# Minibinder substitutions against a Roseobacter Hcp protein

The target is an Hcp family type VI secretion system effector from Roseobacter.

Target sequence: MPLTGYLKIEDIPGESQRAGHEDEIDVWGMQFDVRQMAGQQIGRGRARARADIDPLVVHKAVDASSPYLADAVWRGKAFPEVTLAVARTSGETSLDYLVITMENVTVTACGFGNEQPGGEDETVFERVELEFEKVSLRYTRQNQGGLPDAEHEVELGG

Starting binder sequence: SEKMKEEIANILVDAVEEVFDENIIILRVLFMPGGNLIMARIPYDPEEGTAELVVLINGEEVVKTPKREETREVVKEVVDELEPYIEN

Predicted starting complex, target first:
């Protein structure tokens, strides 16, 4: 099962050996949603109601980070910044084409299970929820030659 | 694979139906096992009764504008158009 995501939390080591992501937490799935009421009063650039941002959910194997993540949930630890990088990997080359940077982050849940989406392994899986006050998403488009040719970035929350 | 295409299609149908059911704008960002990144931004236009379905799969973009009753057909078109970019 290819791992293409890397979660970086200061003082919580993972097991990644990928160049540029050493000791980060390997993740293989994530989801979050941004929702806003579609309304008669919503104008471009002048929303009257704030959008709601769901917690970021990540899926990972149990690794060195797992006890520290559990401790963070138990103690209500907050982290100034957490970064999730999603990389496209082709052979020996790698591009972080989606980078999600979260500010003022709380690990609000972690859970263990032994059901693995798309797998046959009895490996215990971990699901982690992260709440944050601000998030930025940076997307890097690749051209036909696999090189970066455009970046798009947005900041949400605050 | 056909199983991955069906899973992505189901996710997109669910998102579009939620937009219609709840009168919301949704941006859904999903990174799936196998390395597929899906970004779907779906603003709803209540005056036209349509959703603007903007989908990126692994950096390739398709835009469609279904009415509620067209949701499943249009999502199938999106997934078929983006199939070359879906990883196994």
């Amino acid at each position: 099962m290819p791992l293409t995501g890397y979660l970086k939390i200061e003082d919580i080591p993972g097991e990644s050996q990928r160049a540029g992501h050493e000791d980060e937490i390997d993740v293989w799935g994530m989801q979050f949603d941004v929702r806003q009421m579609a309304g008669q009063q919503i104008g471009r650039g002048r929303a009257r109601a704030r959008a709601d941002i769901d917690p970021l959910v990540v899926h990972k194997a149990v690794d060195a980070s797992s006890p520290y993540l559990a401790d963070a949930v138990w103690r209500g630890k907050a982290f100034p910044e957490v970064t999730l990088a999603v990389a496209r990997t082709s052979g020996e080359t790698s591009l972080d084409y989606l980078v999600i940077t979260m500010e003022n982050v709380t690990v609000t849940a972690c859970g263990f299970g032994n059901e693995q989406p798309g797998g046959e392994d009895e490996t215990v899986f971990e699901r982690v929820e992260l709440e944050f006050e601000k998030v930025s998403l940076r997307y890097t488009r690749q051209n036909q030659g696999g090189l970066p040719d455009a970046e798009h970035e947005v900041e949400l929350g605050g | 694979s056909e199983k991955m295409k069906e899973e992505i299609a189901n996710i997109l149908v669910d998102a579009v139906e939620e937009v219609f059911d709840e009168n919301i704008i949704i941006l859904r960002v999903l990174f799936m096992p196998g390395g597929n990144l899906i970004m779907a931004r779906i603003p709803y236009d209540p005056e036209e009764g349509t959703a603007e379905l903007v989908v990126l799969i692994n950096g390739e973009e398709v835009v469609k504008t279904p009415k509620r009753e067209e949701t499943r057909e249009v999502v199938k078109e999106v997934v078929d158009e983006l199939e070359p970019y879906i990883e196994n």

All structures and changes in binding described here are computed, and none has been checked by experiment.

## Binder strand 3 and its neighboring loop

The first candidate changes binder Leu56 to Ile, and the modelled interface improves. Both side chains only graze target Tyr139 from strand 3, so the local contact does not explain the gain. The differences appear elsewhere: binder Gly35 forms a backbone hydrogen bond with target Leu3, binder Leu37 rests against that same leucine, and binder Phe31 reaches target Gly5. Isoleucine branches close to the backbone and suits β-strands, so it may help the binder's sheet settle against the target's N-terminal segment. This candidate becomes the running best.

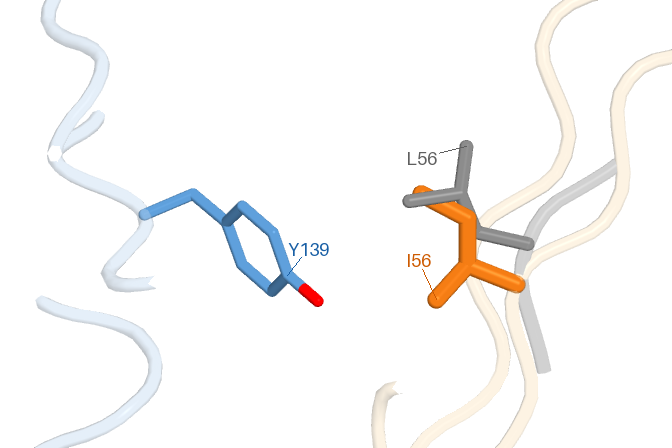
Binder Leu56 to Ile beside target Tyr139, with the old side chain in gray, the new one in orange and target residues in blue. Dashes in these pictures mark polar contacts in a single prediction; only those that persist from model to model count as bonds in the text.

Changing binder Asn58 to Trp has a strongly negative predicted effect. The loop asparagine lies only lightly against target Leu3, whereas tryptophan presses against target Leu3, Arg88 and Tyr97. However, binder Gly35 and Leu37 lose their contacts with target Leu3, and binder Ile24 loses its packing with target Arg35. The large ring probably makes room for itself at the expense of better interactions nearby. Asn58 stays.

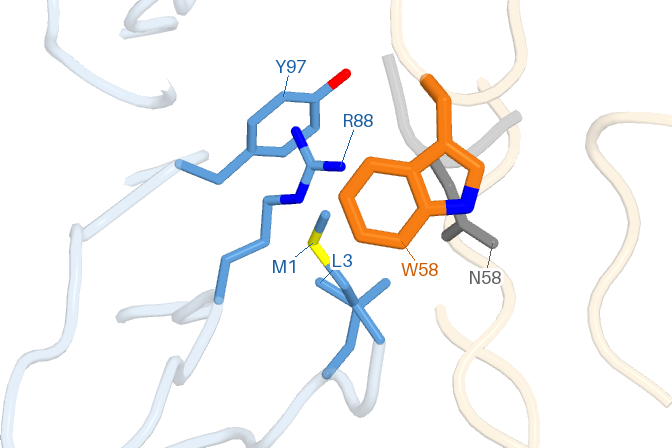
Binder Asn58 to Trp, with target Met1, Leu3, Arg88 and Tyr97.

## Side chains along the paired strands

With binder Leu30 to Tyr, the predicted effect is positive. Position 30 lies in strand 1, which pairs through backbone hydrogen bonds with the target strand running from Met30 to Gln36. Leucine rests against target Gln31, and tyrosine keeps that contact while adding a hydrogen bond to target Asp33. A ring tipped with a hydroxyl seems well matched to this polar surface, since it can cover one neighbor and bond to the next. Tyr30 joins Ile56 in the running best.

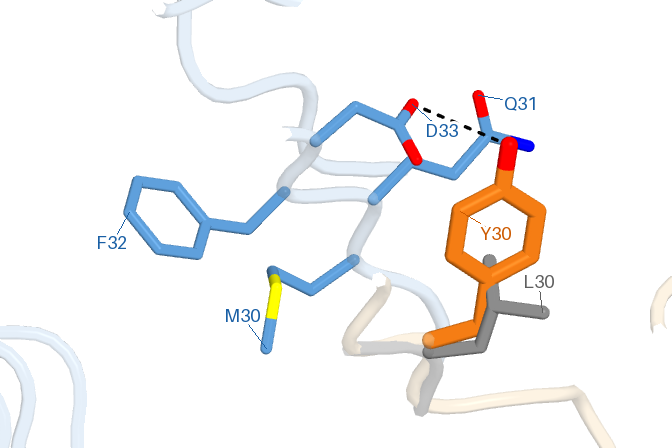
Binder Leu30 to Tyr, with target Met30, Gln31, Phe32 and Asp33.

The next candidate takes binder Ile25 to Glu, and the modelled interface improves. Isoleucine, near the start of strand 1, makes a backbone hydrogen bond with target Gln36 and lies against target Ala38. Glutamate preserves both interactions and forms a salt bridge with target Arg46, which sits in a helix. The gain likely comes from giving that positive charge a partner without disturbing the strand pairing. The running best now carries Glu25, Tyr30 and Ile56.

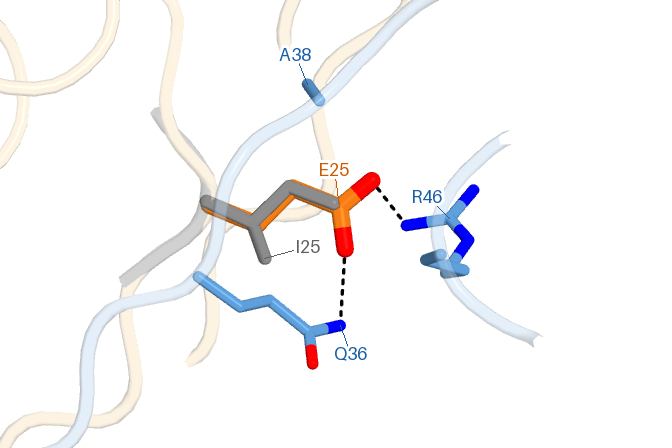
Binder Ile25 to Glu, with target Gln36, Ala38 and Arg46.

## The surface around target Trp28

Binder Met32 to Phe leaves the modelled interface essentially unchanged. At the end of strand 1, methionine only brushes target Trp28, and phenylalanine comes no closer to a firm contact. Elsewhere, binder Glu18 stops packing against target Arg35, with no evident cost. An aromatic ring apparently finds little to use here, and the running best keeps Met32.

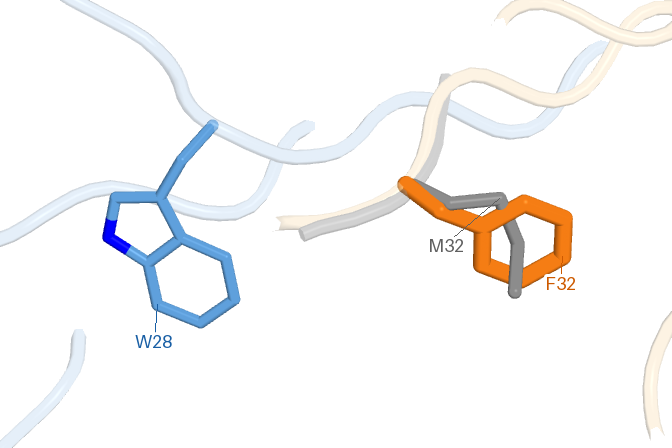
Binder Met32 to Phe, next to target Trp28.

When the substitution is binder Phe31 to Arg, the modelled interface deteriorates sharply. In the running best, this strand 1 phenylalanine nestles among target Leu3, Thr4, Gly5, Trp28, Gly29, Met30 and Val86, and its backbone hydrogen-bonds with target Met30. With arginine, the binder cannot be placed reliably on the target, so its new contacts are unknown. A flexible, charged side chain is plausibly a poor replacement for a flat ring in this largely nonpolar site. Phe31 is retained.

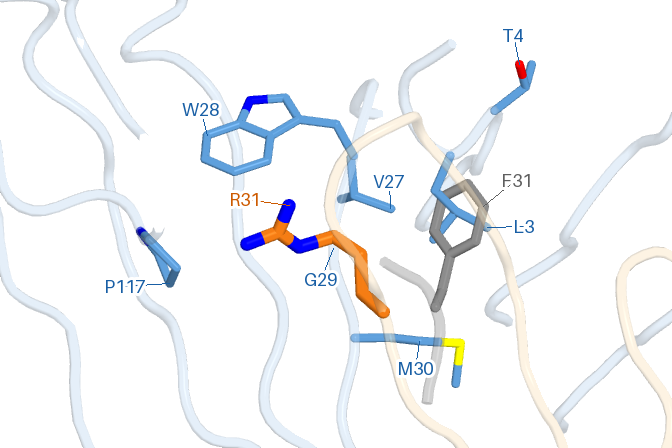
Binder Phe31 to Arg, with target Leu3, Thr4, Val27, Trp28, Gly29, Met30 and Pro117.

For binder Pro33 to Val, the predicted effect is strongly negative. The proline sits in the loop between strands 1 and 2 and has only a glancing contact with target Trp28, yet the valine candidate yields no dependable model of the complex. That small contact cannot account for so large a loss. Proline restricts the backbone, so it may shape the turn that positions binder Phe31 and Gly35. The running best keeps Pro33.

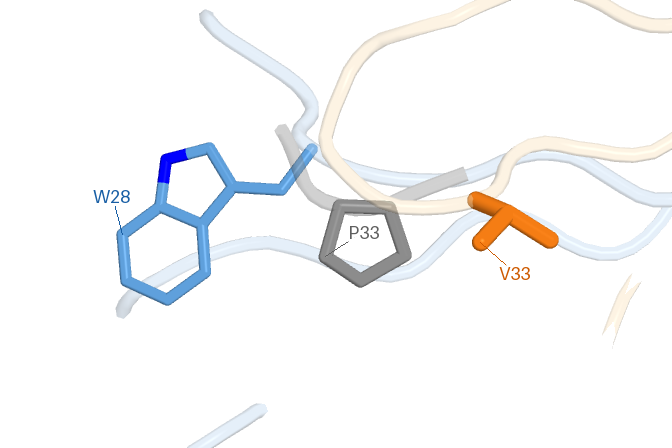
Binder Pro33 to Val near target Trp28, with the variant superimposed on the earlier design's pose.

## Binder strand 1 and the C-terminal loop

Replacing binder Ile26 with Lys makes the modelled interface much worse. The isoleucine, in strand 1, makes only faint contact with target Val34 and Arg35, and with lysine the position of the binder becomes uncertain. A positive charge near target Arg35 could be unfavorable, or isoleucine could be needed to support the binder's own strand and fold. The contacts do not distinguish these explanations. Ile26 remains in place.

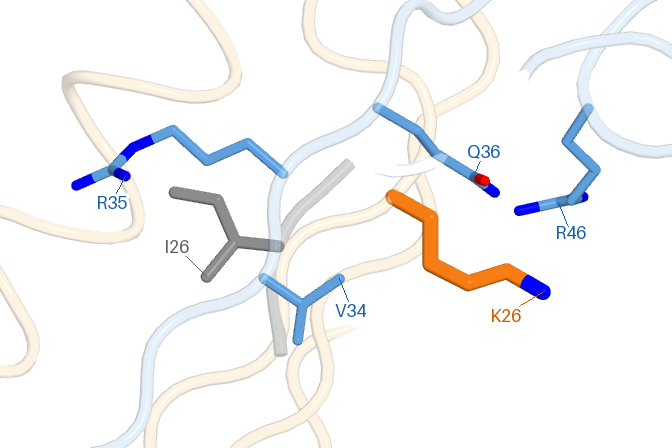
Binder Ile26 to Lys, with the variant overlaid on the earlier design's pose and target Val34, Arg35, Gln36 and Arg46 drawn.

The predicted effect of binder Glu87 to Val is neutral. Glutamate, in the C-terminal loop, hydrogen-bonds to the backbone of target Met1 and lies against target Met1 and Pro2. Valine keeps only the proline contact, and the packing of binder Glu18 against target Arg35 also lapses. A hydrogen bond between chain ends may be worth little because such ends tend to be mobile and exposed to water. The substitution is not carried forward.

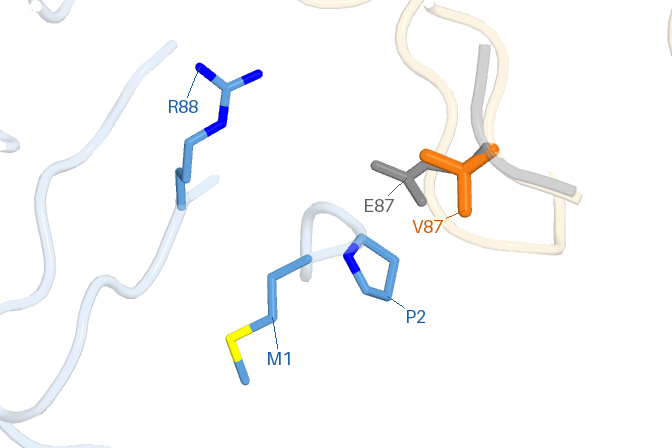
Binder Glu87 to Val, with target Met1, Pro2 and Arg88.

Another candidate changes binder Phe31 to Trp, and the modelled interface deteriorates greatly. Tryptophan retains the phenylalanine's neighbors and its backbone hydrogen bond with target Met30, and it also reaches target Val27, while binder Val29 gains contact with target Met30. Against this, binder Tyr30 loses both its hydrogen bond and its packing with target Asp33, and binder Glu18 no longer lies against target Arg35. The larger ring may nudge strand 1 out of its preferred seat, which suggests that size matters here as well as nonpolar character. Phe31 stays.

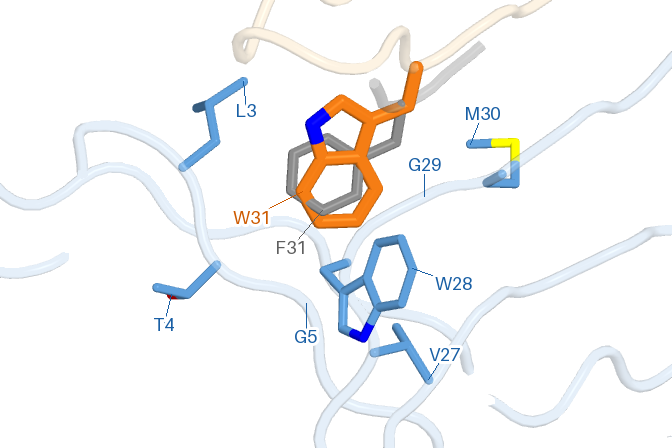
Binder Phe31 to Trp, with target Leu3, Thr4, Gly5, Val27, Trp28, Gly29 and Met30.

Binder Phe31 to Asp has a large negative predicted effect. The short, charged side chain only skims target Leu3, Trp28, Gly29 and Met30, and the binder moves on the target. Binder Tyr30 loses its packing with target Gln31 and its hydrogen bond to target Asp33, and binder Glu18 loses its packing with target Arg35. New contacts of binder Leu27 with target Leu137 and binder Val29 with target Met30 do not compensate. Together, arginine, tryptophan and aspartate suggest a site suited to an uncharged ring of phenylalanine's size, and the running best keeps Phe31.

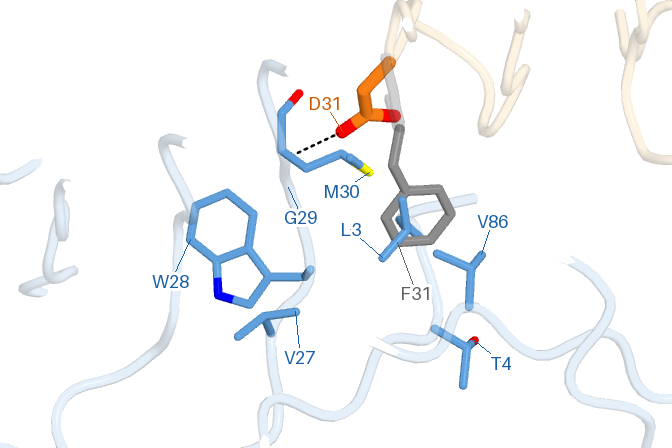
Binder Phe31 to Asp, with target Leu3, Thr4, Val27, Trp28, Gly29, Met30 and Val86.

With binder Glu87 to Leu, the modelled interface holds steady. Like valine, leucine rests against target Pro2 and gives up the hydrogen bond and packing with target Met1. The similar results with both nonpolar side chains suggest that this loop position contributes little through its charge. Glu87 is kept.

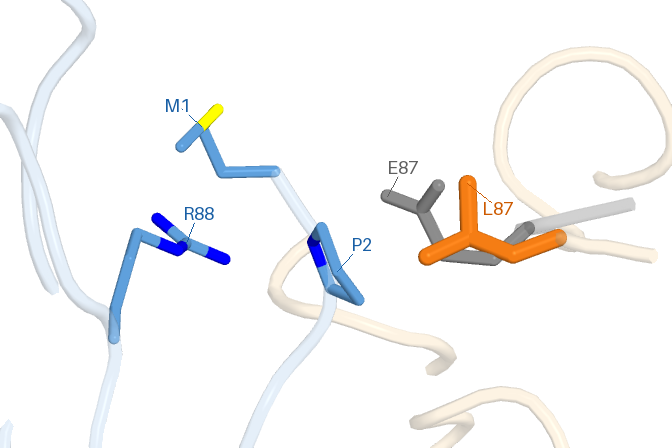
Binder Glu87 to Leu, with target Met1, Pro2 and Arg88.

## The surface around target Asp33 and Arg35

Shortening binder Ile24 to Val makes no appreciable difference to the modelled interface. At the start of strand 1, isoleucine lies against target Arg35, Gln36 and Met37, and valine retains the glutamine and methionine contacts. Binder Glu18 also loses its packing with target Arg35, while binder Pro33 picks up a contact with target Pro117. Valine is branched and nonpolar like isoleucine, which probably preserves what this position needs. The running best stays with Ile24.

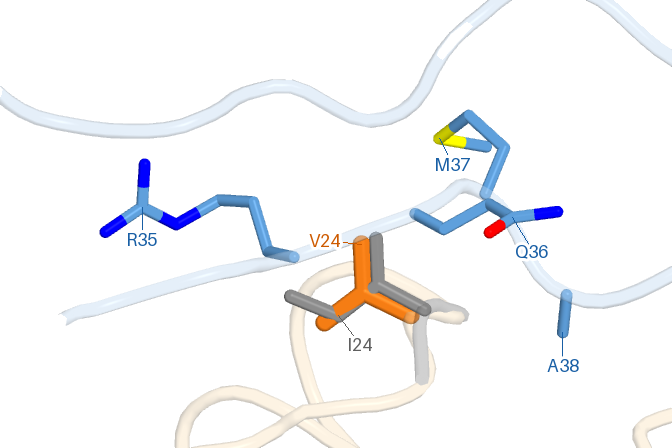
Binder Ile24 to Val, with target Arg35, Gln36, Met37 and Ala38.

The candidate with binder Tyr30 to Ser shows a severe deterioration of the modelled interface. Tyrosine covers target Gln31 and Asp33 and hydrogen-bonds to the aspartate, whereas serine gives no trustworthy placement of the binder. Serine also has a hydroxyl, but is probably too short to offer the same reach or coverage. Since leucine supported a modelled complex here and tyrosine improved it, bulk appears to be the basic need, with the hydrogen bond as an added benefit. Tyr30 is retained.

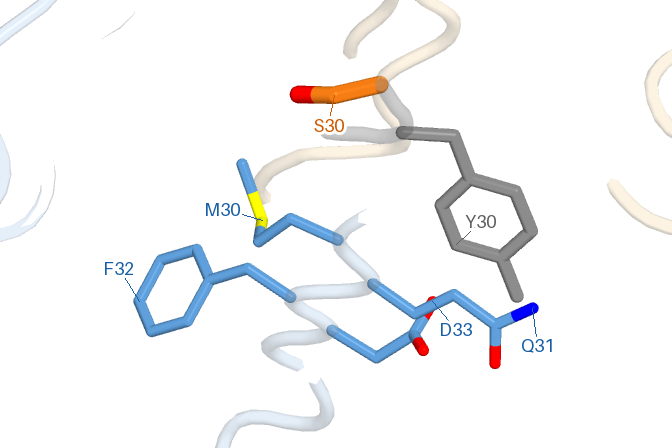
Binder Tyr30 to Ser, with the variant placed on the earlier design's pose and target Met30, Gln31, Phe32 and Asp33 drawn.

Binder Glu18 to Gln has a negligible predicted effect. From helix 1, glutamate rests against target Arg35 and forms a salt bridge with it, while the uncharged glutamine makes only slight contact. This charge pair therefore seems to add little, perhaps because water competes for both partners. The running best keeps Glu18.

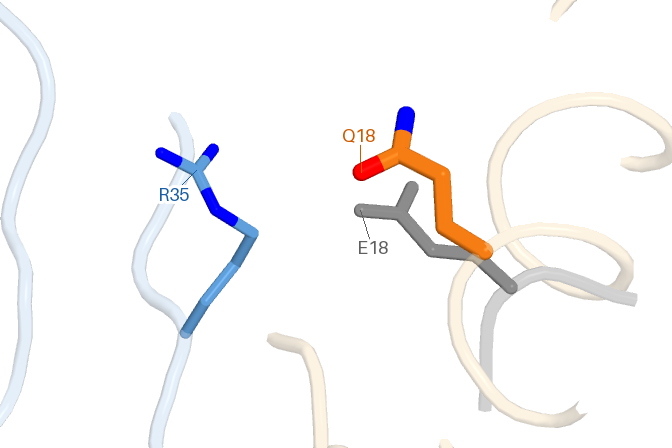
Binder Glu18 to Gln, beside target Arg35.

For binder Ile26 to Arg, the predicted effect is heavily negative. The isoleucine's light contacts with target Val34 and Arg35 give way to no persistent contact at all, and the binder settles in a different position. Binder Ile24 loses its packing with target Met37, and binder Glu18 loses its packing with target Arg35. Binder Arg28 moves away from the like charge of target Arg35, but any relief is evidently outweighed. As with lysine, the cause could be the added positive charge or the loss of a nonpolar residue that supports the strand. Ile26 stays.

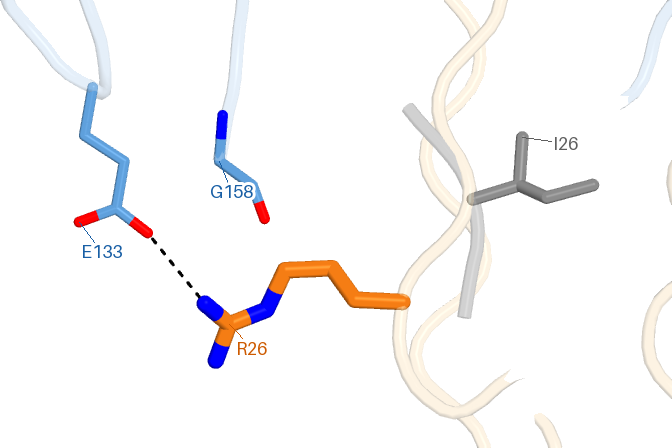
Binder Ile26 to Arg, with the old binder superimposed on the new pose and target Glu133 and Gly158 drawn.

## The resulting complex

The best design overall combines Leu56 to Ile, Leu30 to Tyr and Ile25 to Glu. Its interface is modelled with confidence and is predicted to be far better than that of the starting binder.

Final binder sequence: SEKMKEEIANILVDAVEEVFDENIEILRVYFMPGGNLIMARIPYDPEEGTAELVVIINGEEVVKTPKREETREVVKEVVDELEPYIEN

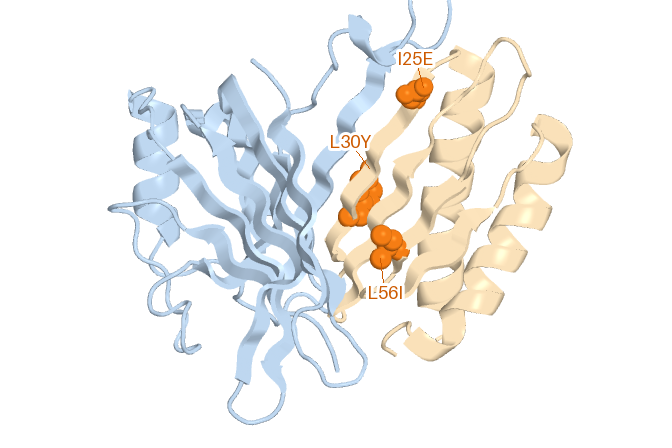
The whole final complex, with the target in pale blue, the binder in pale orange and the side chains that differ from the start as orange spheres.

## What this target wants from a binder

The predictions favor a binder that pairs a strand with the target, here through backbone hydrogen bonds from binder positions 23, 25, 27, 29 and 31 to target Ala38, Gln36, Val34, Phe32 and Met30. Along that strand, they favor phenylalanine at 31 in the site lined by target Leu3, Trp28, Met30 and Val86, tyrosine at 30 reaching target Asp33, and an acidic side chain at 25 facing target Arg46. Binder Ile26, Pro33 and Ile56 are also preferred despite their modest direct contact, probably for structural reasons. Binder positions 18, 24, 32 and 87 tolerate the substitutions tried, without predicted gain.

The predictions disfavor a charge or a larger ring at binder position 31, a small side chain at 30, a positive charge at 26, valine in place of Pro33 and tryptophan at 58. Across these candidates, a new contact is predicted to help when the existing strand pairing and the interactions beside it stay intact.